Engineer: The target is ribosomal silencing factor RsfS: MRDLAVAALEDAKGQDIQVIDLADRSSFADYMIIVSGTSTRQVKAMSDRLIDNVRAHGIRPLGVEGAREAEWILVDLADVVVHLMLPQTRAFYNLEKLWAAPPASRSLRA

The starting nanobody, numbered sequentially along its chain, is: QVQLVESGGGLVQVGGSLRLSCVVSGSISSNAIYGWYRQAPGKRREMVADILPQGFTLYAGSVKGRFTISRDNAKKTSYLQMNNVKPEDTGVYYCRLWDGGDYWGQGTQVTVSS

The two are predicted to dock like this:
């Protein structure tokens, strides 16, 4: 699934594709993929291309969220969750920091 | 500054239901991520649920199908509906906000009794 999703995003000319291994931090997915599009139109187009590609391989996405606004579209592929974002939205949230920290060293700041 | 206040904790019987609320004060992005985490005595704080701004929800496997996270953007509030609670659900529940910064509440105790 991971490699199929990355290939689809590359074919759709996604920018700065980053794969994050979630195995130590999460029970909801094995991997998270973050990719940038240059506009909301490209973000939407990449999402549609990704969905079409995985369906062509017999896989139905569990969910697609944010397609209307297209600043941040999330595609749930069960083992893999894909975040398609505008560059400024991606930089603001820094999702790599949010979910990439090792479980044993995760801060309990209050 | 941003502050998070949990409420709704308390004593609940096995199989019962409880609803937690987290009200956020201060200026936050409409694209914030709300989360609920919990910590049992002697254990690490663990993720329970996250809700993304577009409405996507993520659940720990141990609570999937029993707990529901929701959000009300106008009230800057997240909710955790806890149904069919088990003794293993006992712990301190913390709300979390992620909007480019990382913010935590003080926690609210949930105790599941038989």
């Amino acid at each position: 699934m991971r490699d199929l999703a990355v290939a689809a995003l590359e074919d759709a000319k996604g920018q700065d594709i980053q794969v994050i291994d979630l195995a130590d931090r999460s029970s909801f997915a094995d991997y998270m993929i973050i990719v940038s599009g240059t506009s909301t139109r490209q973000v939407k187009a990449m999402s549609d291309r990704l969905i079409d590609n995985v369906r062509a391989h017999g896989i139905r996405p569990l969910g697609v969220e944010g397609a209307r606004e297209a600043e941040w579209i999330l595609v749930d592929l069960a083992d893999v969750v894909v975040h398609l974002m505008l560059p400024q939205t991606r930089a603001f949230y820094n999702l790599e920091k949010l979910w990439a920290a090792p479980p044993a060293s995760r801060s309990l700041r209050a | 500054q941003v502050q998070l206040v949990e409420s709704g904790g308390g004593l609940v019987q096995v199989g019962g239901s409880l609803r937690l609320s987290c009200v956020v004060s201060g200026s936050i992005s409409s694209n914030a991520i709300y989360g609920w985490y919990r910590q049992a005595p002697g254990k690490r704080r663990e993720m329970v649920a996250d809700i993304l701004p577009q409405g996507f929800t993520l659940y720990a496997g141990s609570v999937k199908g029993r707990f529901t996270i929701s959000r009300d953007n106008a009230k800057k509030t997240s909710y955790l509906q806890m149904n069919n609670v088990k003794p293993e659900d006992t712990g301190v529940y913390y709300c979390r906000l992620w909007d480019g910064g990382d913010y935590w509440g003080q926690g609210t105790q949930v105790t599941v009794s038989s």

Analyst: All structures and mutation effects here come from a prediction model, not from measurement.

Engineer: What does D99->E do in the binder's CDR3?

Analyst: D99 only grazes target F92. The mutation is predicted to be neutral, so the starting design remains the current lead. The longer glutamate rests against F92 and the pose shifts, bringing binder W98 against target N94, to no net benefit.

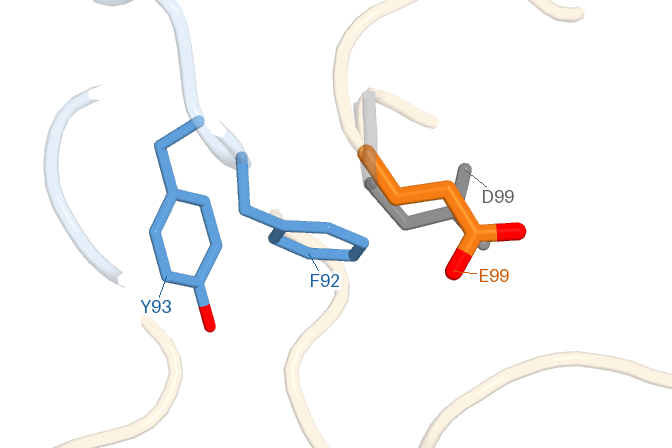
D99->E near target F92 and Y93, with the old side chain gray, the new one orange and target residues blue. In every panel, a dashed line is a polar contact in that particular model; a bond that most other predictions lack is treated as absent in the text.

Engineer: What about A32->W + W98->L?

Analyst: A32, in CDR1, has no consistent contact. W98, in CDR3, hydrogen-bonds to the backbone of target Y93 and lies against K97 and L98. The variant ranks worse and is dropped. The model cannot place it reliably, and either mutation could be responsible.

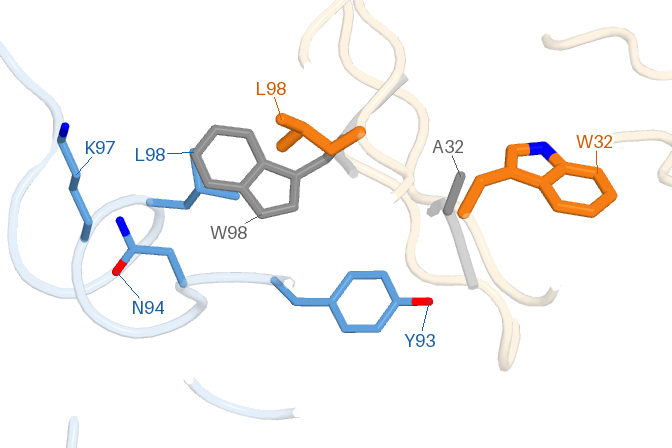
A32->W + W98->L, with target Y93, N94, K97 and L98.

Engineer: And Q54->I + R96->K?

Analyst: Q54, in CDR2, brushes target E65, G66 and W72, while R96, in CDR3, skims target L98. By the model, this variant is less likely to bind. Its placement is uncertain, so there are no contacts to interpret, and the start stays.

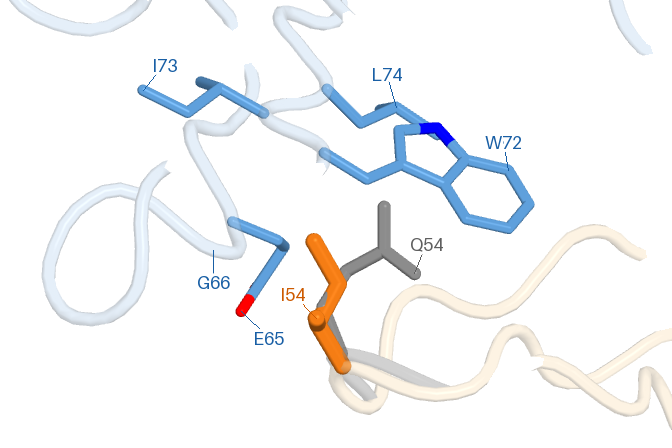
Q54->I laid onto the earlier design's pose, near target E65, G66, W72 and L74.

Engineer: Suppose the pairing is A32->P + Q54->I.

Analyst: Again, A32 has no lasting contact and Q54 only light ones. This combination ranks better and becomes the current lead. I54 settles against target E65, W72 and L74, a largely greasy patch that plausibly suits isoleucine. P32 makes no regular contact but might stiffen CDR1, so neither mutation gets sole credit.

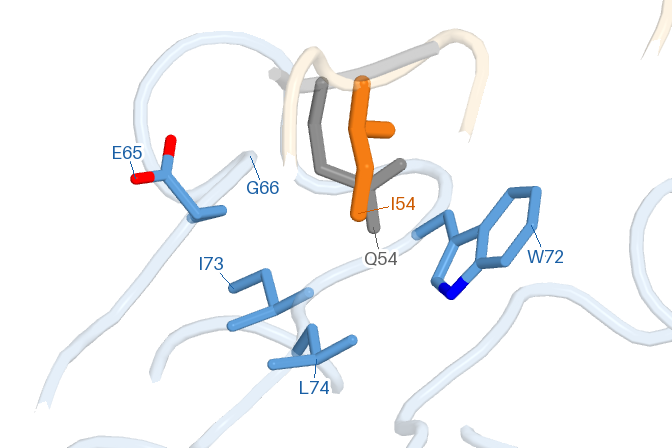
Q54->I beside target E65, G66, W72 and L74.

Engineer: How does N31->L fare in CDR1?

Analyst: N31 makes a backbone hydrogen bond to target Y93. The ranking is essentially unchanged, and the lead keeps asparagine. Leucine makes the same bond, as one might expect when the binder's main chain supplies it.

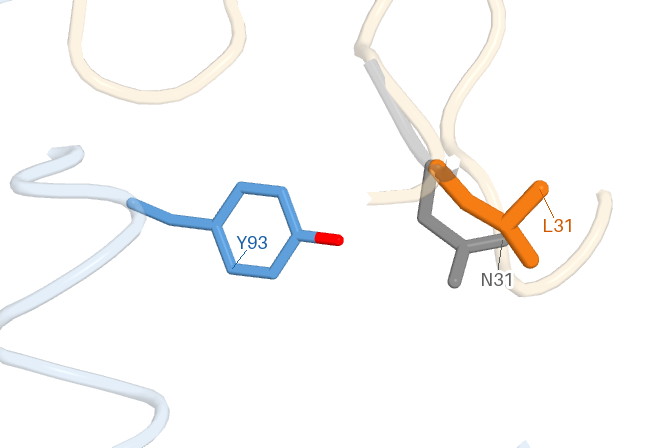
N31->L next to target Y93.

Engineer: What happens with S29->N + R96->W?

Analyst: S29, in CDR1, is at the fringe of target F92. In the current lead, R96 lies along target L98 and hydrogen-bonds to its backbone. The pair is predicted to be beneficial and is carried forward. W96 covers L98 without that bond, and N29 has no stable partner. The pose shifts: binder D99 and W104 meet target F92 and S107, while binder I33 leaves target Y93 and L98, and binder M47 leaves target F28. A broad ring against leucine may help, but the rearrangement obscures the cause.

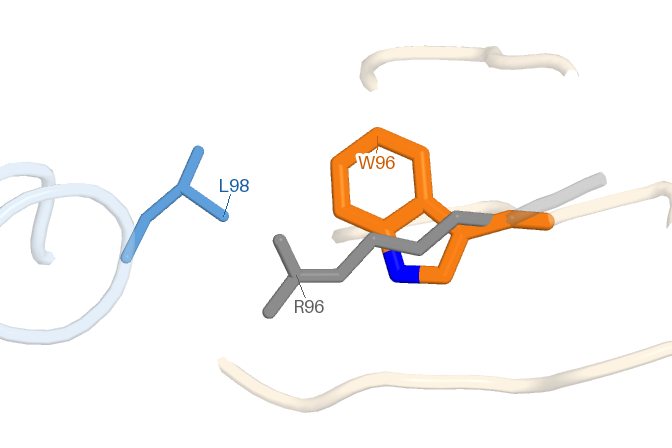
R96->W against target L98.

Engineer: From there, N31->V + W96->Y?

Analyst: N31 has its backbone bond to target Y93, and W96 sits against target L98. The variant is expected to be a weaker binder and is set aside. Both interactions survive, and binder I33 regains target Y93, so the contacts don't explain the decline.

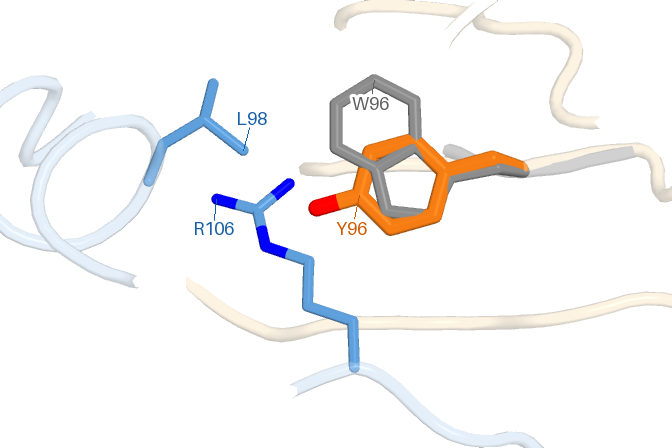
W96->Y with target L98 and R106.

Engineer: What about L52->Y + F56->Y in CDR2?

Analyst: L52 touches target W72, and F56 spans target E65, L74 and D76. The model expects a stronger binder, and this is the new lead. Y52 contacts target W72 and H83 and hydrogen-bonds to W99. Y56 keeps the phenylalanine's neighbors and adds a hydrogen bond to D76. Tyrosine offers a ring with a polar tip, which probably suits this mixed surface, though the two contributions can't be separated.

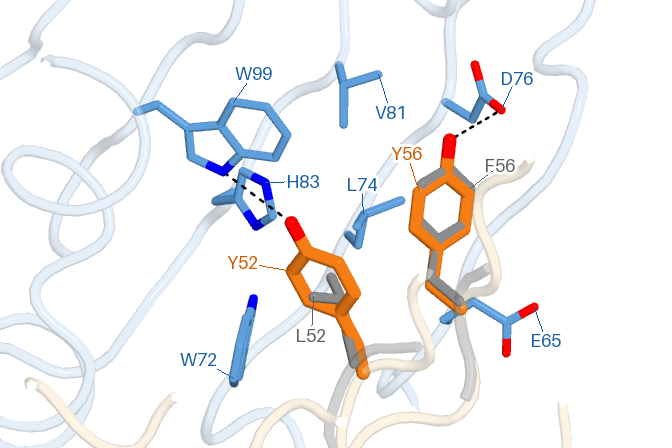
L52->Y + F56->Y among target E65, W72, L74, D76, H83 and W99.

Engineer: And I54->F + Y56->W?

Analyst: I54 now lies across target E65, G66, W72 and L74, and Y56 contacts E65, L74 and D76, hydrogen-bonding to the last. The prediction is deleterious, so both stay as they are. F54 loses G66, while W56 trades E65 and D76 for target F28 and V81. Two enlarged side chains may fit poorly so close together.

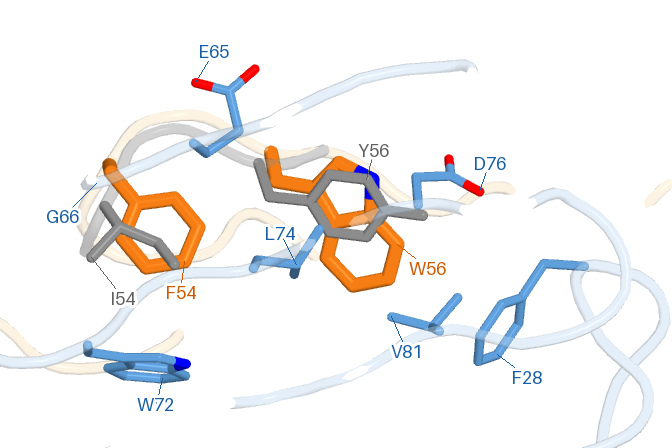
I54->F + Y56->W with target F28, E65, G66, L74, D76 and V81.

Engineer: What does S30->G + L58->W give?

Analyst: S30, in CDR1, rests against target F92, and L58, in CDR2, against target F28. The variant ranks about level with the lead and isn't adopted. W58 keeps F28 and reaches target R109. G30 nearly lets go of F92, which binder N29 picks up, and binder Y56 loses its bond to target D76. Gains and losses may cancel.

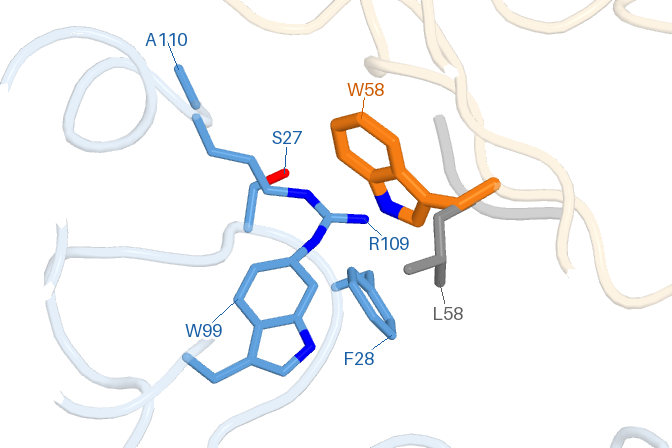
L58->W near target F28, W99 and R109.

Engineer: What about W98->L by itself?

Analyst: W98 still bonds to the backbone of target Y93 and leans on K97 and L98. The variant ranks far worse and is rejected. The new leucine touches only Y93, and the pose shifts, with binder S30 leaving target F92 and binder I33 meeting Y93. Tryptophan appears to be an anchor, combining a broad face with a ring NH donor, and leucine supplies neither.

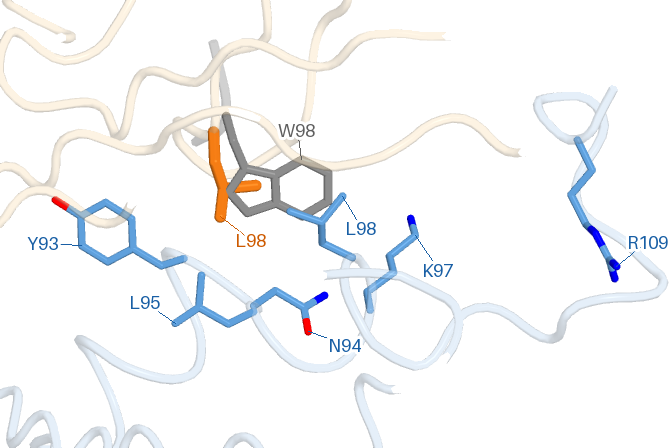
W98->L with target Y93, N94, K97 and L98.

Engineer: And Y52->P?

Analyst: Y52 contacts target W72 and H83 and hydrogen-bonds to W99. Proline is predicted to be deleterious, so tyrosine stays. P52 retains only W72, and binder I54 loses target E65 and G66. Binder I33 gains target W72 and Y93, and binder N29 replaces S30 at target F92. Proline is probably too short to fill the site and may distort the loop.

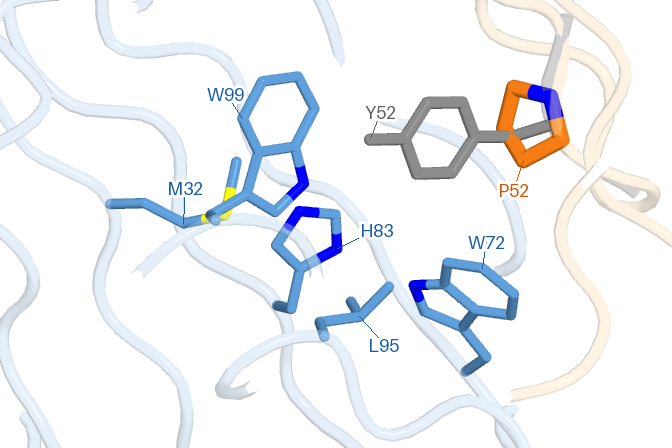
Y52->P near target W72, H83 and W99.

Engineer: Next door, what does P53->L do?

Analyst: P53 nestles against target W72 and Y93. By the model, the variant is much less likely to bind, and it is discarded. No dependable binding position emerges. Proline's compact ring may both fit between those aromatics and hold CDR2 in shape.

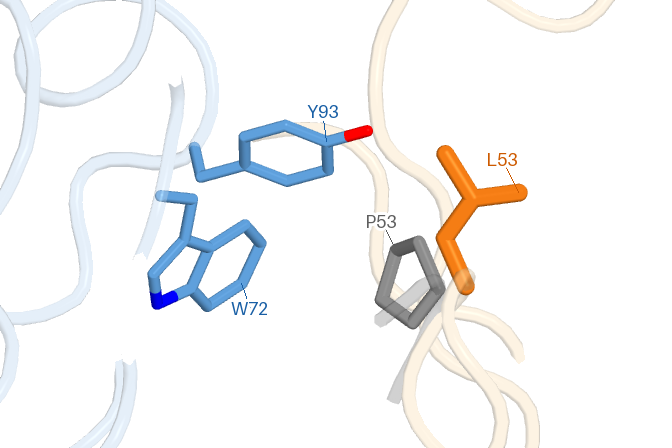
P53->L laid onto the earlier design's pose, beside target W72 and Y93.

Engineer: How about Y52->W?

Analyst: This again replaces the tyrosine that touches target W72 and H83 and bonds to W99. A much weaker binder is expected, and the lead stands. The nanobody takes a different pose, with W52 against target F28, M32, L74, V81, H83 and W99, but without W72 or the hydrogen bond. The larger ring seemingly cannot fit the original arrangement, and wider contact doesn't compensate.

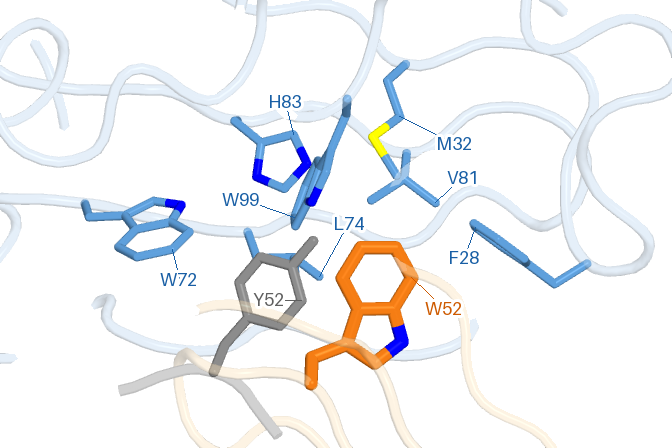
Y52->W among target F28, M32, W72, L74, V81, H83 and W99.

Engineer: And D50->E + Y52->M?

Analyst: D50, in CDR2, only just reaches target W99, the hydrogen-bond partner of Y52. Together they come out neutral in the prediction and aren't kept. M52 contacts target W72, L74 and H83, E50 lies against W99, and binder I33 gains W72. The tyrosine's bond thus looks replaceable, perhaps because flexible methionine fills the space while glutamate covers W99.

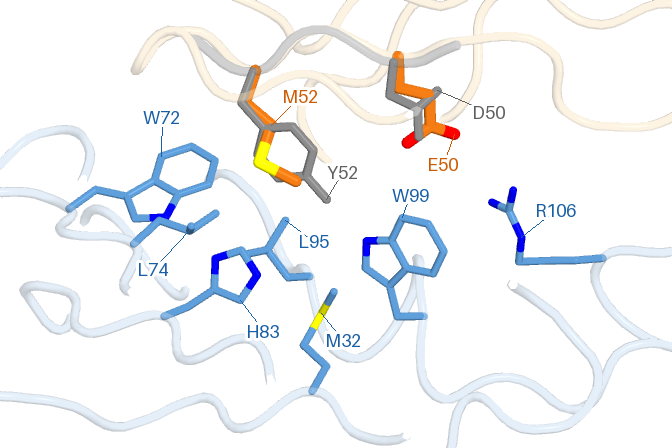
D50->E + Y52->M with target W72, L74, H83 and W99.

Engineer: What does L58->I do?

Analyst: L58 touches target F28. The variant ranks better and takes over as the lead. I58 contacts both F28 and target W99, so branching nearer the backbone may fit these rings more snugly. Binder W96 gains target R106. Binder Y56 gains F28 while losing target E65 and its bond to D76, which suggests that bond is dispensable.

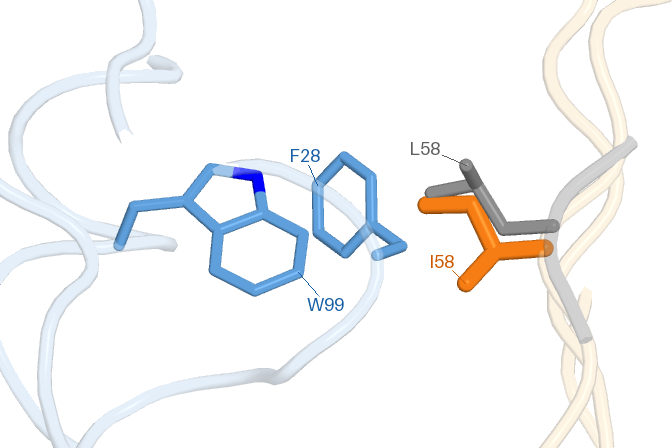
L58->I with target F28 and W99.

Engineer: And P53->N + D99->N?

Analyst: P53 sits against target W72 and Y93, and D99 against target F92. The pair is predicted to be deleterious and is left out. All those contacts persist, and N53 even adds a hydrogen bond to Y93, so contacts don't account for it. Losing proline's rigidity would fit the P53->L result, but losing the charge at 99 could also matter.

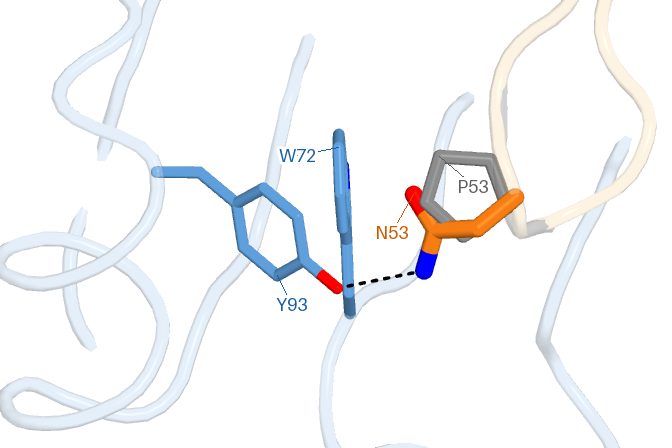
P53->N beside target W72 and Y93.

Engineer: Which design is best overall?

Analyst: The one carrying S29->N + A32->P + L52->Y + Q54->I + F56->Y + L58->I + R96->W. It ranks far better than the start, and the model is confident of its interface.

Its sequence is: QVQLVESGGGLVQVGGSLRLSCVVSGSINSNPIYGWYRQAPGKRREMVADIYPIGYTIYAGSVKGRFTISRDNAKKTSYLQMNNVKPEDTGVYYCWLWDGGDYWGQGTQVTVSS

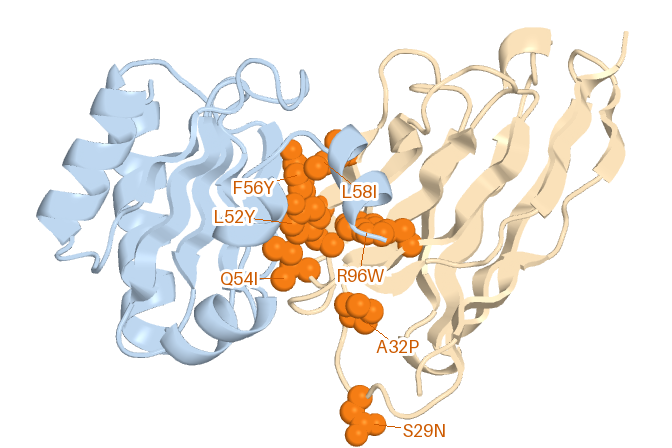
The final complex, with the target pale blue, the binder pale orange and side chains that differ from the start as orange spheres.

Engineer: What does this target want from a binder?

Analyst: The predictions favor close-fitting hydrophobic and aromatic side chains in two areas. In CDR3, they favor tryptophan at 98, bonded to the backbone of target Y93 and lying against K97 and L98. The best design also has W96 against target L98 and R106.

In CDR2, they favor proline at 53 against target W72 and Y93, and isoleucine at 58 against target F28 and W99. Position 52 seems to need enough reach for target W72 and H83 without excess bulk: tyrosine serves, as does methionine alongside E50. I54 and Y56 cover the patch around target L74, though each arrived with another mutation.

Around these, binder N31 bonds to target Y93 through its backbone, and binder S30 and D99 touch target F92. Binder D50 and D102 form salt bridges with target R106 and R109, while framework Y37, R45 and W104 meet the target helix from P103 to S107. What those salt bridges and framework contacts contribute is not isolated.

The predictions argue against leucine at 98 or 53, proline or tryptophan at 52, and enlarging 54 and 56 together. They favor a good fit over simply adding bulk or hydrogen bonds.